The target is an acyltransferase from Paenibacillus.

Target sequence: MSGKITLGSYIHVAAYSALYGGDQGIFIEDFANISSRVSIYSISDDYSGETMTNPMVPEKYKHVTSEPIRIEKHSLIGSGSIVMPGVTIREGSSFGAFSFIKNDSNEWSINAGIPSKELKKRSMQALVLEQKWLEERGGLE

Starting nanobody, numbered sequentially along the chain: QVQLQESGGGLVQAGGSLRLSCAASGSFSRILNMGWYRQAPGKQREFVAISRNDLSYYAGSVKGRFTISRDNAKNTVYLQMNSLEPEDTAVYYCNVLDRYNAYWGQGTQVTVSA

Co-folded model of the target and the binder:
């Protein structure tokens, strides 16, 4: 993990995942689940060939994208997925393994692919179960 | 102090319709979830429907027959119950979650006669 990273409650980040927050940051809300070998980039080099890349090159020859990433409540990011700068992973959205995530998701959607696309709506049953669990523990935090 | 007032229950014949209302009043933070649960005699309270943001979610047994809606300006949630069946007979409870707490109404009886 490097740069600005802000975490809510009941968050899981599995082994071998890399979070590059940079100056703009990665913001992860309650109950988000980041599986193993996920890479989250708030900073990205220019892949077009119009400018140079890598940290050994002076900044005047580069155009690095730097944009915040928001991972909202109950999101699930499958193993080996990649999240690009400026993406908002909306509440309750899930991503299958090895998803390339370069655009915002819709709330409570099931997504997969390279690049990722919405496959169908995701059940919101997690909200019902969360309420039941929190009531058993004496309410919401 | 927060209070939930359910209304709209009653006796109806199978195939009929009812509309439940629940108004939230008192001092609470921003409302996140509004929903409906029900408890039939001798059974555990079960989920019926929830409204969160602009999305709605239903228990399988009521999907397609019941419609949840809310008026955020009035802090009021509605449950339109169509094609009612005797198995829908229960006490219906309003449920509201704000940022910090869950609140429950006193319940309204719905009775569906054959």
């Amino acid at each position: 993990m490097s740069g600005k990273i802000t975490l809510g409650s009941y968050i899981h980040v599995a082994a071998y995942s890399a979070l590059y927050g940079g100056d703009q940051g990665i913001f992860i809300e309650d109950f988000a689940n980041i599986s193993s070998r996920v890479s989250i980039y708030s900073i990205s080099d220019d892949y077009s060939g119009e400018t140079m890349t890598n940290p050994m090159v002076p900044e005047k020859y580069k155009h690095v994208t730097s944009e915040p990433i928001r991972i909202e409540k109950h999101s699930l990011i499958g193993s080996g997925s990649i999240v690009m700068p400026g993406v908002t992973i909306r509440e309750g959205s899930s991503f299958g393994a090895f998803s390339f995530i370069k655009n915002d998701s819709n709330e409570w959607s099931i997504n997969a692919g390279i690049p990722s696309k919405e496959l169908k709506k995701r059940s919101m049953q997690a909200l019902v179960l969360e309420q039941k669990w929190l009531e058993e523990r004496g309410g919401l935090e | 102090q927060v209070q939930l007032q359910e209304s709209g229950g009653g006796l109806v014949q199978a195939g009929g319709s009812l509309r439940l209302s629940c108004a939230a009043s008192g001092s609470f933070s921003r409302i996140l979830n509004m929903g409906w649960y029900r408890q039939a005699p001798g059974k555990q309270r079960e989920f019926v429907a929830i409204s969160r943001n602009d999305l709605s979610y239903y228990a399988g047994s009521v999907k397609g027959r019941f419609t949840i809606s809310r008026d955020n300006a009035k802090n009021t949630v509605y449950l339109q119950m169509n094609s009612l069946e005797p198995e829908d007979t229960a006490v219906y409870y309003c449920n509201v979650l704000d940022r910090y707490n869950a609140y429950w109404g006193q319940g309204t009886q719905v009775t569906v006669s054959a």

Every structure and every effect on binding described here is a computed prediction, not a measurement.

## Design 1

Q: What does Y57→M do in the binder's CDR2?

A: The model finds this design far less likely to bind than the starting nanobody, which remains the parent. Y57 lies against the target's M124, Q125 and V128 and hydrogen-bonds to S123 and Q125. With methionine, no reliable binding arrangement emerges. A flexible chain probably cannot replace a flat ring tipped with a hydroxyl.

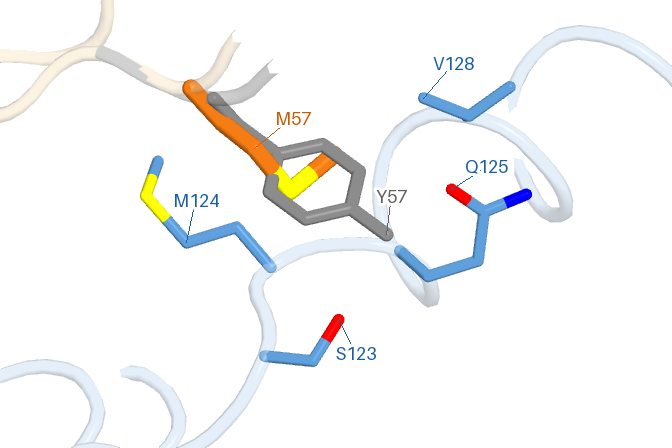
Y57→M beside target S123, M124, Q125 and V128, with the old side chain gray, the new one orange and target residues blue. The close-ups each come from a single predicted structure, whose polar contacts are dashed; the text counts only contacts that most of the models share.

## Design 2

Q: How does N95→T, in CDR3, compare?

A: It is more likely to bind, by the model, and becomes the parent. Threonine keeps the hydrogen bond that asparagine makes to Q131 on the target's helix, while the binder's R99 gains a salt bridge with target D30. The shorter, branched side chain may help position CDR3, though the local contact alone does not explain the gain.

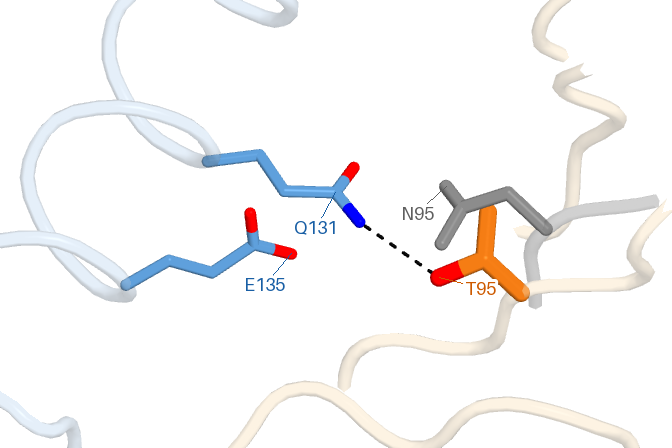
N95→T with target Q131 and E135.

## Design 3

Q: What follows from L32→K/N33→H in CDR1?

A: Binding becomes more likely in the model, and both mutations pass into the parent. Position 32 has no stable contact before or after. N33 only grazes the target's L127, whereas H33 rests against it and hydrogen-bonds to target E91. The binder's I50 and L97 also reach L127. Its R52 leaves L127, escapes the like charge of target K73 and gains a salt bridge with target E107.

Histidine's polar ring plausibly suits a spot between an acid and a leucine, but the credit belongs to the pair.

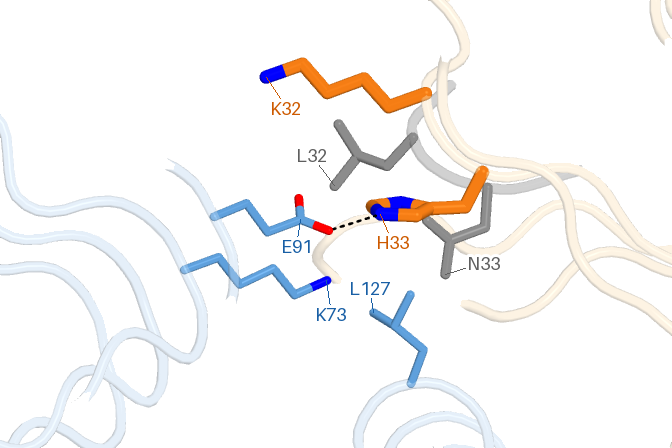
L32→K/N33→H with target K73, E91 and L127.

## Design 4

Q: What happens with R52→K, which keeps a positive charge in CDR2?

A: The design is predicted to be much less likely to bind, so R52 stays. Lysine preserves the salt bridges to the target's E91 and E107 but loses arginine's packing against E91 and M124. The binder's L97 also comes off target L127. Charge alone seems insufficient here, and the fit of the side chain may matter more.

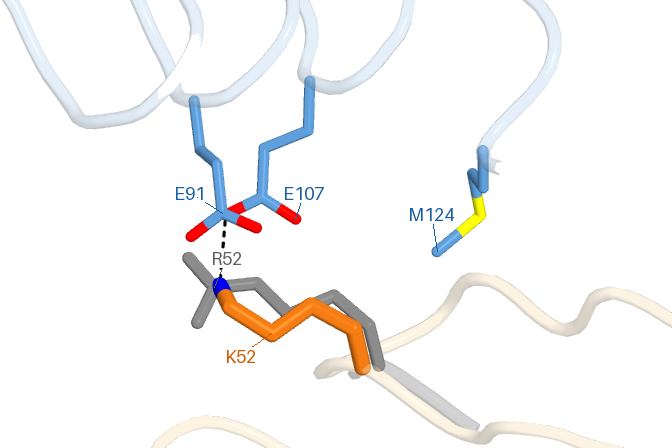
R52→K with target E91, E107 and M124.

## Design 5

Q: And R52→K/S56→D, both in CDR2?

A: This pair is far less likely to bind than the parent, by the model, and is dropped. In the parent, R52 pairs with the target's E91 and E107, and S56 just brushes target M124. The variant has no dependable placement. An aspartate near an acidic patch could be unwelcome, but R52→K is already very costly alone, so the effect of D56 is unclear.

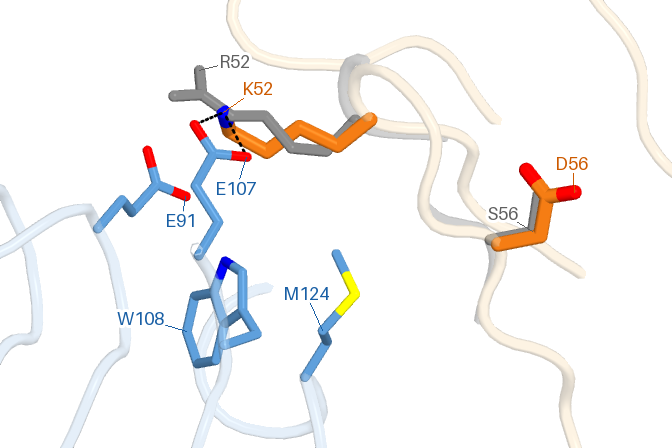
R52→K/S56→D with target E91, E107, W108 and M124.

## Design 6

Q: How does the model respond to R99→F in CDR3?

A: It rates the design much less likely to bind, and the parent stands. Phenylalanine still touches the target's D30 but cannot form arginine's salt bridge. The binder's H33 trades its hydrogen bond to target E91 for one to Q131, and R52 loses target E107 and M124. New contacts, from binder K32 to target E130 and binder I50 to target V128, apparently do not compensate. D30 seems to favor a positive partner.

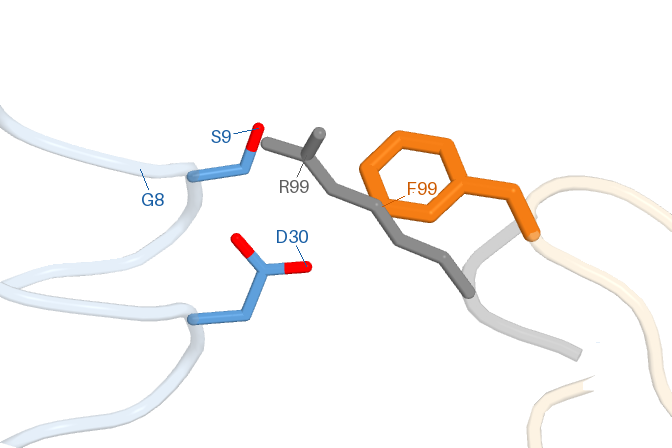
R99→F with target G8, S9 and D30.

## Design 7

Q: What comes of Y57→S/A102→Q, in CDR2 and CDR3?

A: The modelled likelihood of binding falls sharply, and neither mutation is kept. The parent's Y57 covers the target's M124, Q125 and V128, and its A102 touches Q131. The variant cannot be placed with confidence. Serine has a hydroxyl but lacks tyrosine's reach and surface, a plausible cause, although Q102 may contribute.

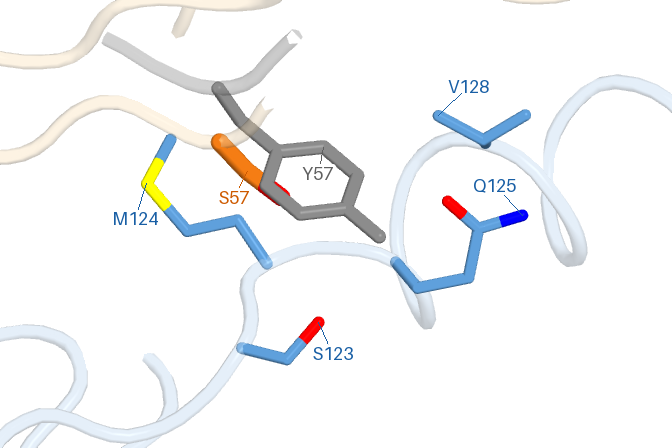
Y57→S with target S123, M124, Q125 and V128.

## Design 8

Q: Where does Y57→L leave the design?

A: Far less likely to bind, according to the model, so tyrosine stays. Again there is no trustworthy pose. Leucine is hydrophobic, like the target's M124 and V128, but it is not flat and cannot hydrogen-bond to Q125. Together with methionine, it suggests that a nonpolar side chain is not enough at this CDR2 position.

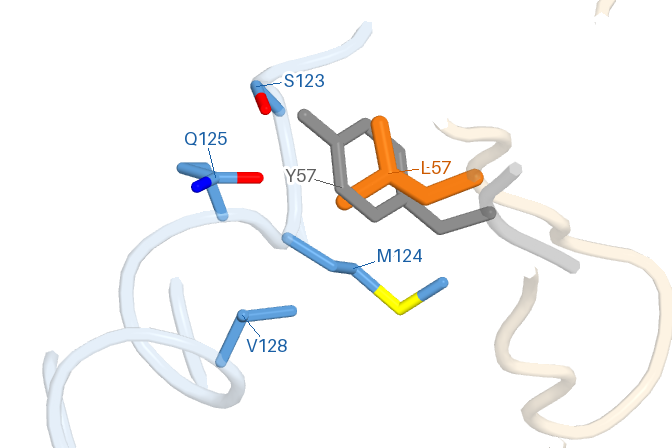
Y57→L with target S123, M124, Q125 and V128.

## Design 9

Q: What is the effect of A102→K in CDR3?

A: By the model, binding is much less likely, and the parent is unchanged. Lysine keeps alanine's contact with the target's Q131 and adds a hydrogen bond to it, but the binder shifts. Its K32 gains a salt bridge with target E29, while its T95, R52 and L97 lose their hold on target Q131, M124 and L127, respectively. Making room for the long, charged side chain may cost more than the new bonds return.

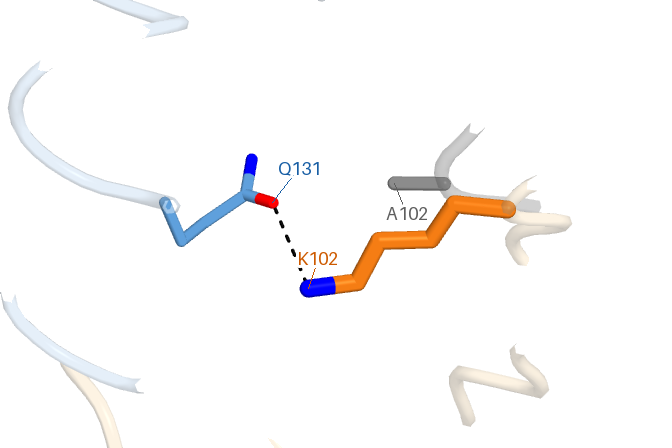
A102→K with target Q131, the old binder laid onto the new pose.

## Design 10

Q: What about H33→N/Y57→P, in CDR1 and CDR2?

A: The pair is predicted to be far less likely to bind and is set aside. No convincing complex forms. The binder gives up the histidine that meets the target's E91 and L127, along with the tyrosine on M124, Q125 and V128. Proline also constrains the backbone. Since earlier parents bind in the model with N33, proline is the stronger suspect, though it is not tested alone.

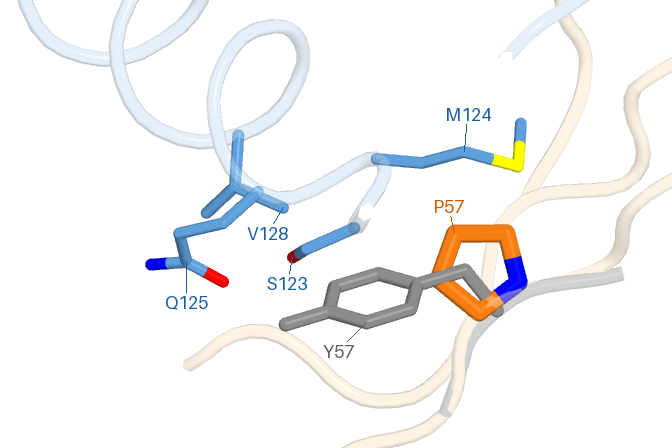
Y57→P with target S123, M124, Q125 and V128, the variant laid onto the parent's pose.

## Design 11

Q: How does R52→M fare in CDR2?

A: It is about as likely to bind as the parent, by the model, and R52 is retained. Methionine forms no salt bridges and loses the target's M124, yet it lies against E91 and E107. Lysine keeps the charge without such packing and does far worse. The comparison suggests that close fit against these glutamates matters more than pairing with their charges.

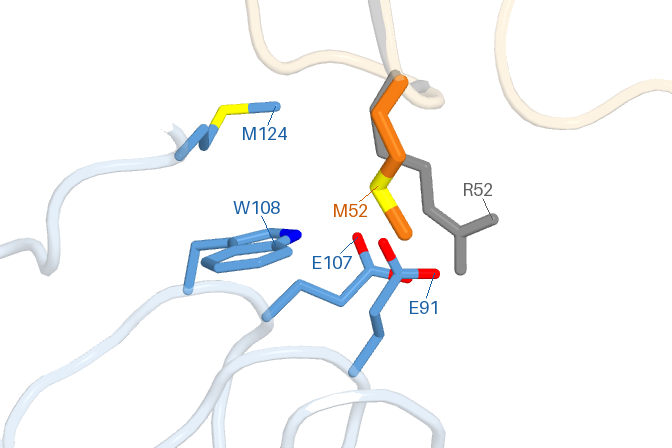
R52→M with target E91, E107, W108 and M124.

## Design 12

Q: What results from H33→F/I50→L, in CDR1 and CDR2?

A: The model makes this design much less likely to bind, and both mutations are discarded. The parent's H33 and I50 share the target's L127, and the variant finds no reliable pose. Phenylalanine cannot make histidine's hydrogen bond to target E91, while leucine branches differently from isoleucine. Either could spoil the fit.

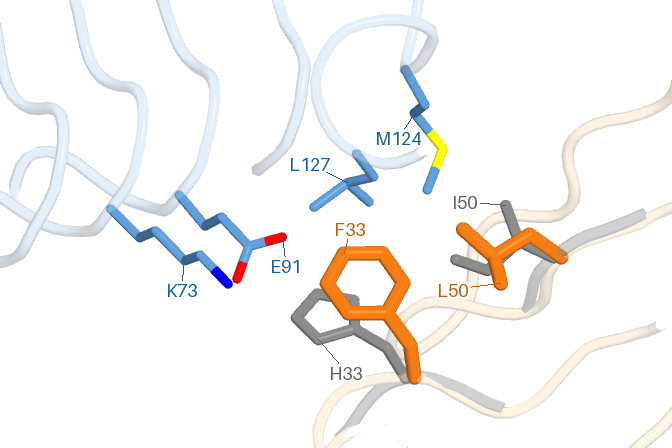
H33→F/I50→L with target K73, E91, M124 and L127, the variant laid onto the parent's pose.

## Design 13

Q: What do we get from R52→N/L97→Y, in CDR2 and CDR3?

A: A design that is less likely to bind in the model, so the parent holds. N52 hydrogen-bonds to the target's E91 and E107 without arginine's packing, and binder K32 now forms salt bridges with them. Y97 still touches target Q131 but swaps packing on L127 for a hydrogen bond to its backbone. Binder Y37 gains a hydrogen bond to Q131, and binder N53 loses its bond to E107. Polar contacts may be a poor trade for packing, though the mutations cannot be judged separately.

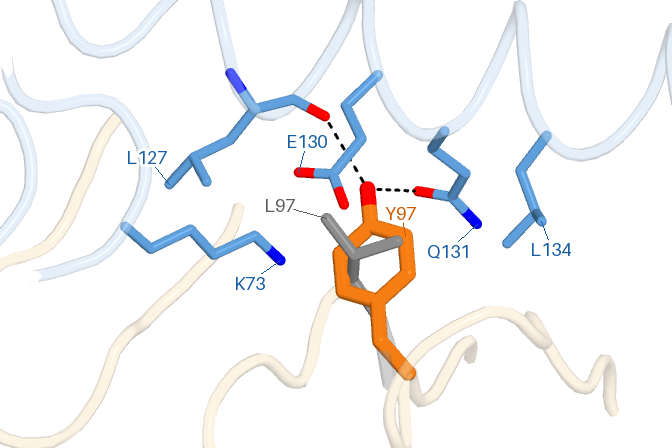
L97→Y with target K73, L127, E130, Q131 and L134.

## Design 14

Q: How does A102→V in CDR3 turn out?

A: The design is predicted to be more likely to bind and takes over as the parent. Alanine touches only the target's Q131, whereas valine also reaches L134 and E135 along the helix. The binder's L97 gains contact with target E130, and its W104 comes away from Q131. A compact, branched side chain seems to fill this space without the displacement seen with lysine.

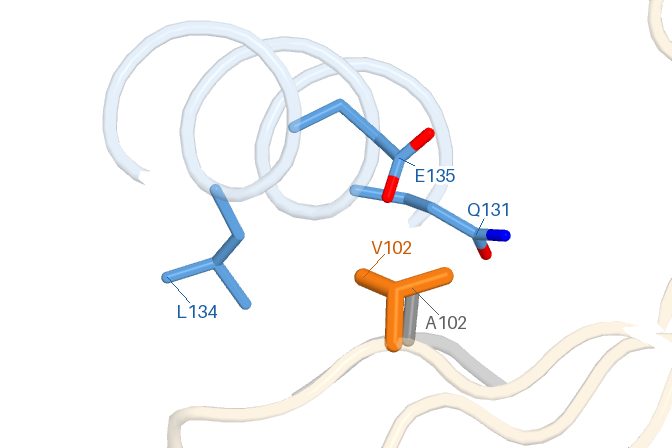
A102→V with target Q131, L134 and E135.

## Design 15

Q: What does T95→G/R99→H do in CDR3?

A: It leaves the binder far less likely to bind, by the model, and is not adopted. Glycine loses threonine's hydrogen bond to the target's Q131, and H99 offers target D30 a hydrogen bond in place of a salt bridge. Binder W104 regains Q131, but L97 and V102 lose target L127 and E135, respectively. A looser loop and a mostly neutral histidine could both contribute.

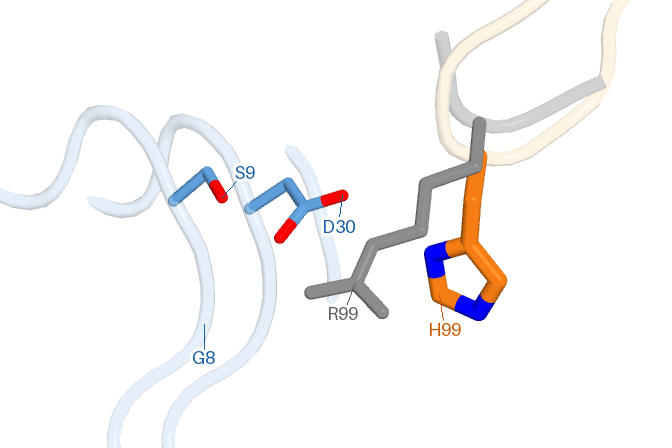
R99→H with target G8, S9 and D30.

## Design 16

Q: And N53→H, in CDR2?

A: The predicted likelihood of binding is essentially unchanged, and N53 stays. Both side chains hydrogen-bond to E107 in a target loop. Either donor appears to serve, and the ring adds no evident benefit.

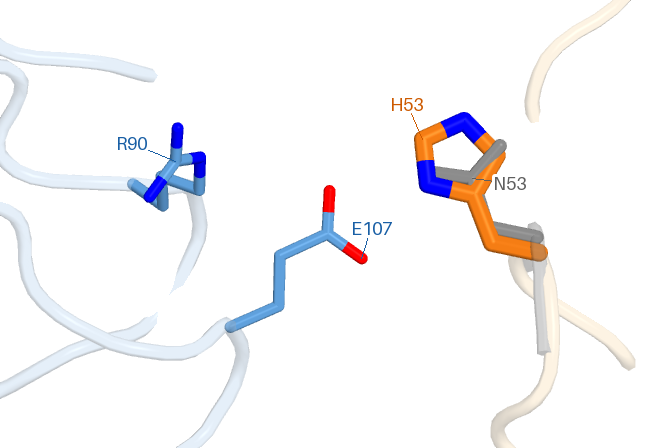
N53→H with target R90 and E107.

## What this target wants

Design 14 is the best overall, carrying L32→K/N33→H/N95→T/A102→V. The model places it confidently and finds it far more likely to bind than the starting nanobody.

Final sequence: QVQLQESGGGLVQAGGSLRLSCAASGSFSRIKHMGWYRQAPGKQREFVAISRNDLSYYAGSVKGRFTISRDNAKNTVYLQMNSLEPEDTAVYYCTVLDRYNVYWGQGTQVTVSA

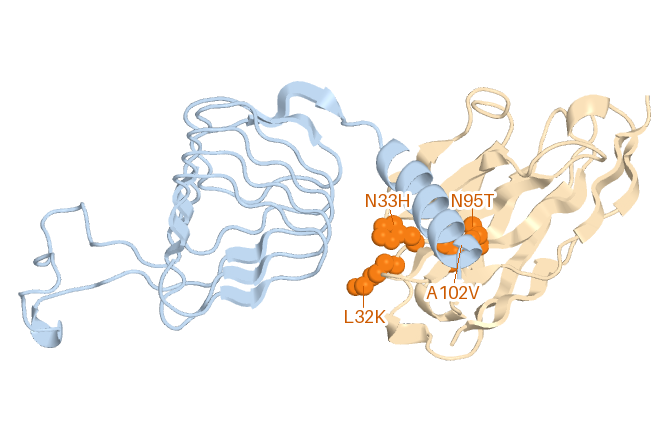
The whole final complex, with the target pale blue, the binder pale orange and side chains that differ from the start as orange spheres.

Along the target's helix, the predictions favor close packing with well-placed hydrogen bonds. Binder position 57 wants tyrosine against target M124, Q125 and V128, since every design replacing it loses a reliable pose. Binder H33, I50 and L97 gather around target L127, with H33 also bonding to E91. Farther along, a small polar residue at binder position 95 meets target Q131, and a compact hydrophobic one at 102 covers Q131, L134 and E135. The framework's Y37, F47 and W104 add contacts, though they are never varied.

At the target's acidic loops, the predictions favor arginine or methionine at binder position 52 against E91 and E107, a hydrogen-bond donor at 53 for E107, and arginine at 99 for D30.

They argue against lysine at binder positions 52 and 102, phenylalanine at 99, and giving up the ring and hydroxyl of Y57. Above all, they disfavor adding polar contacts at the expense of the packing already in place.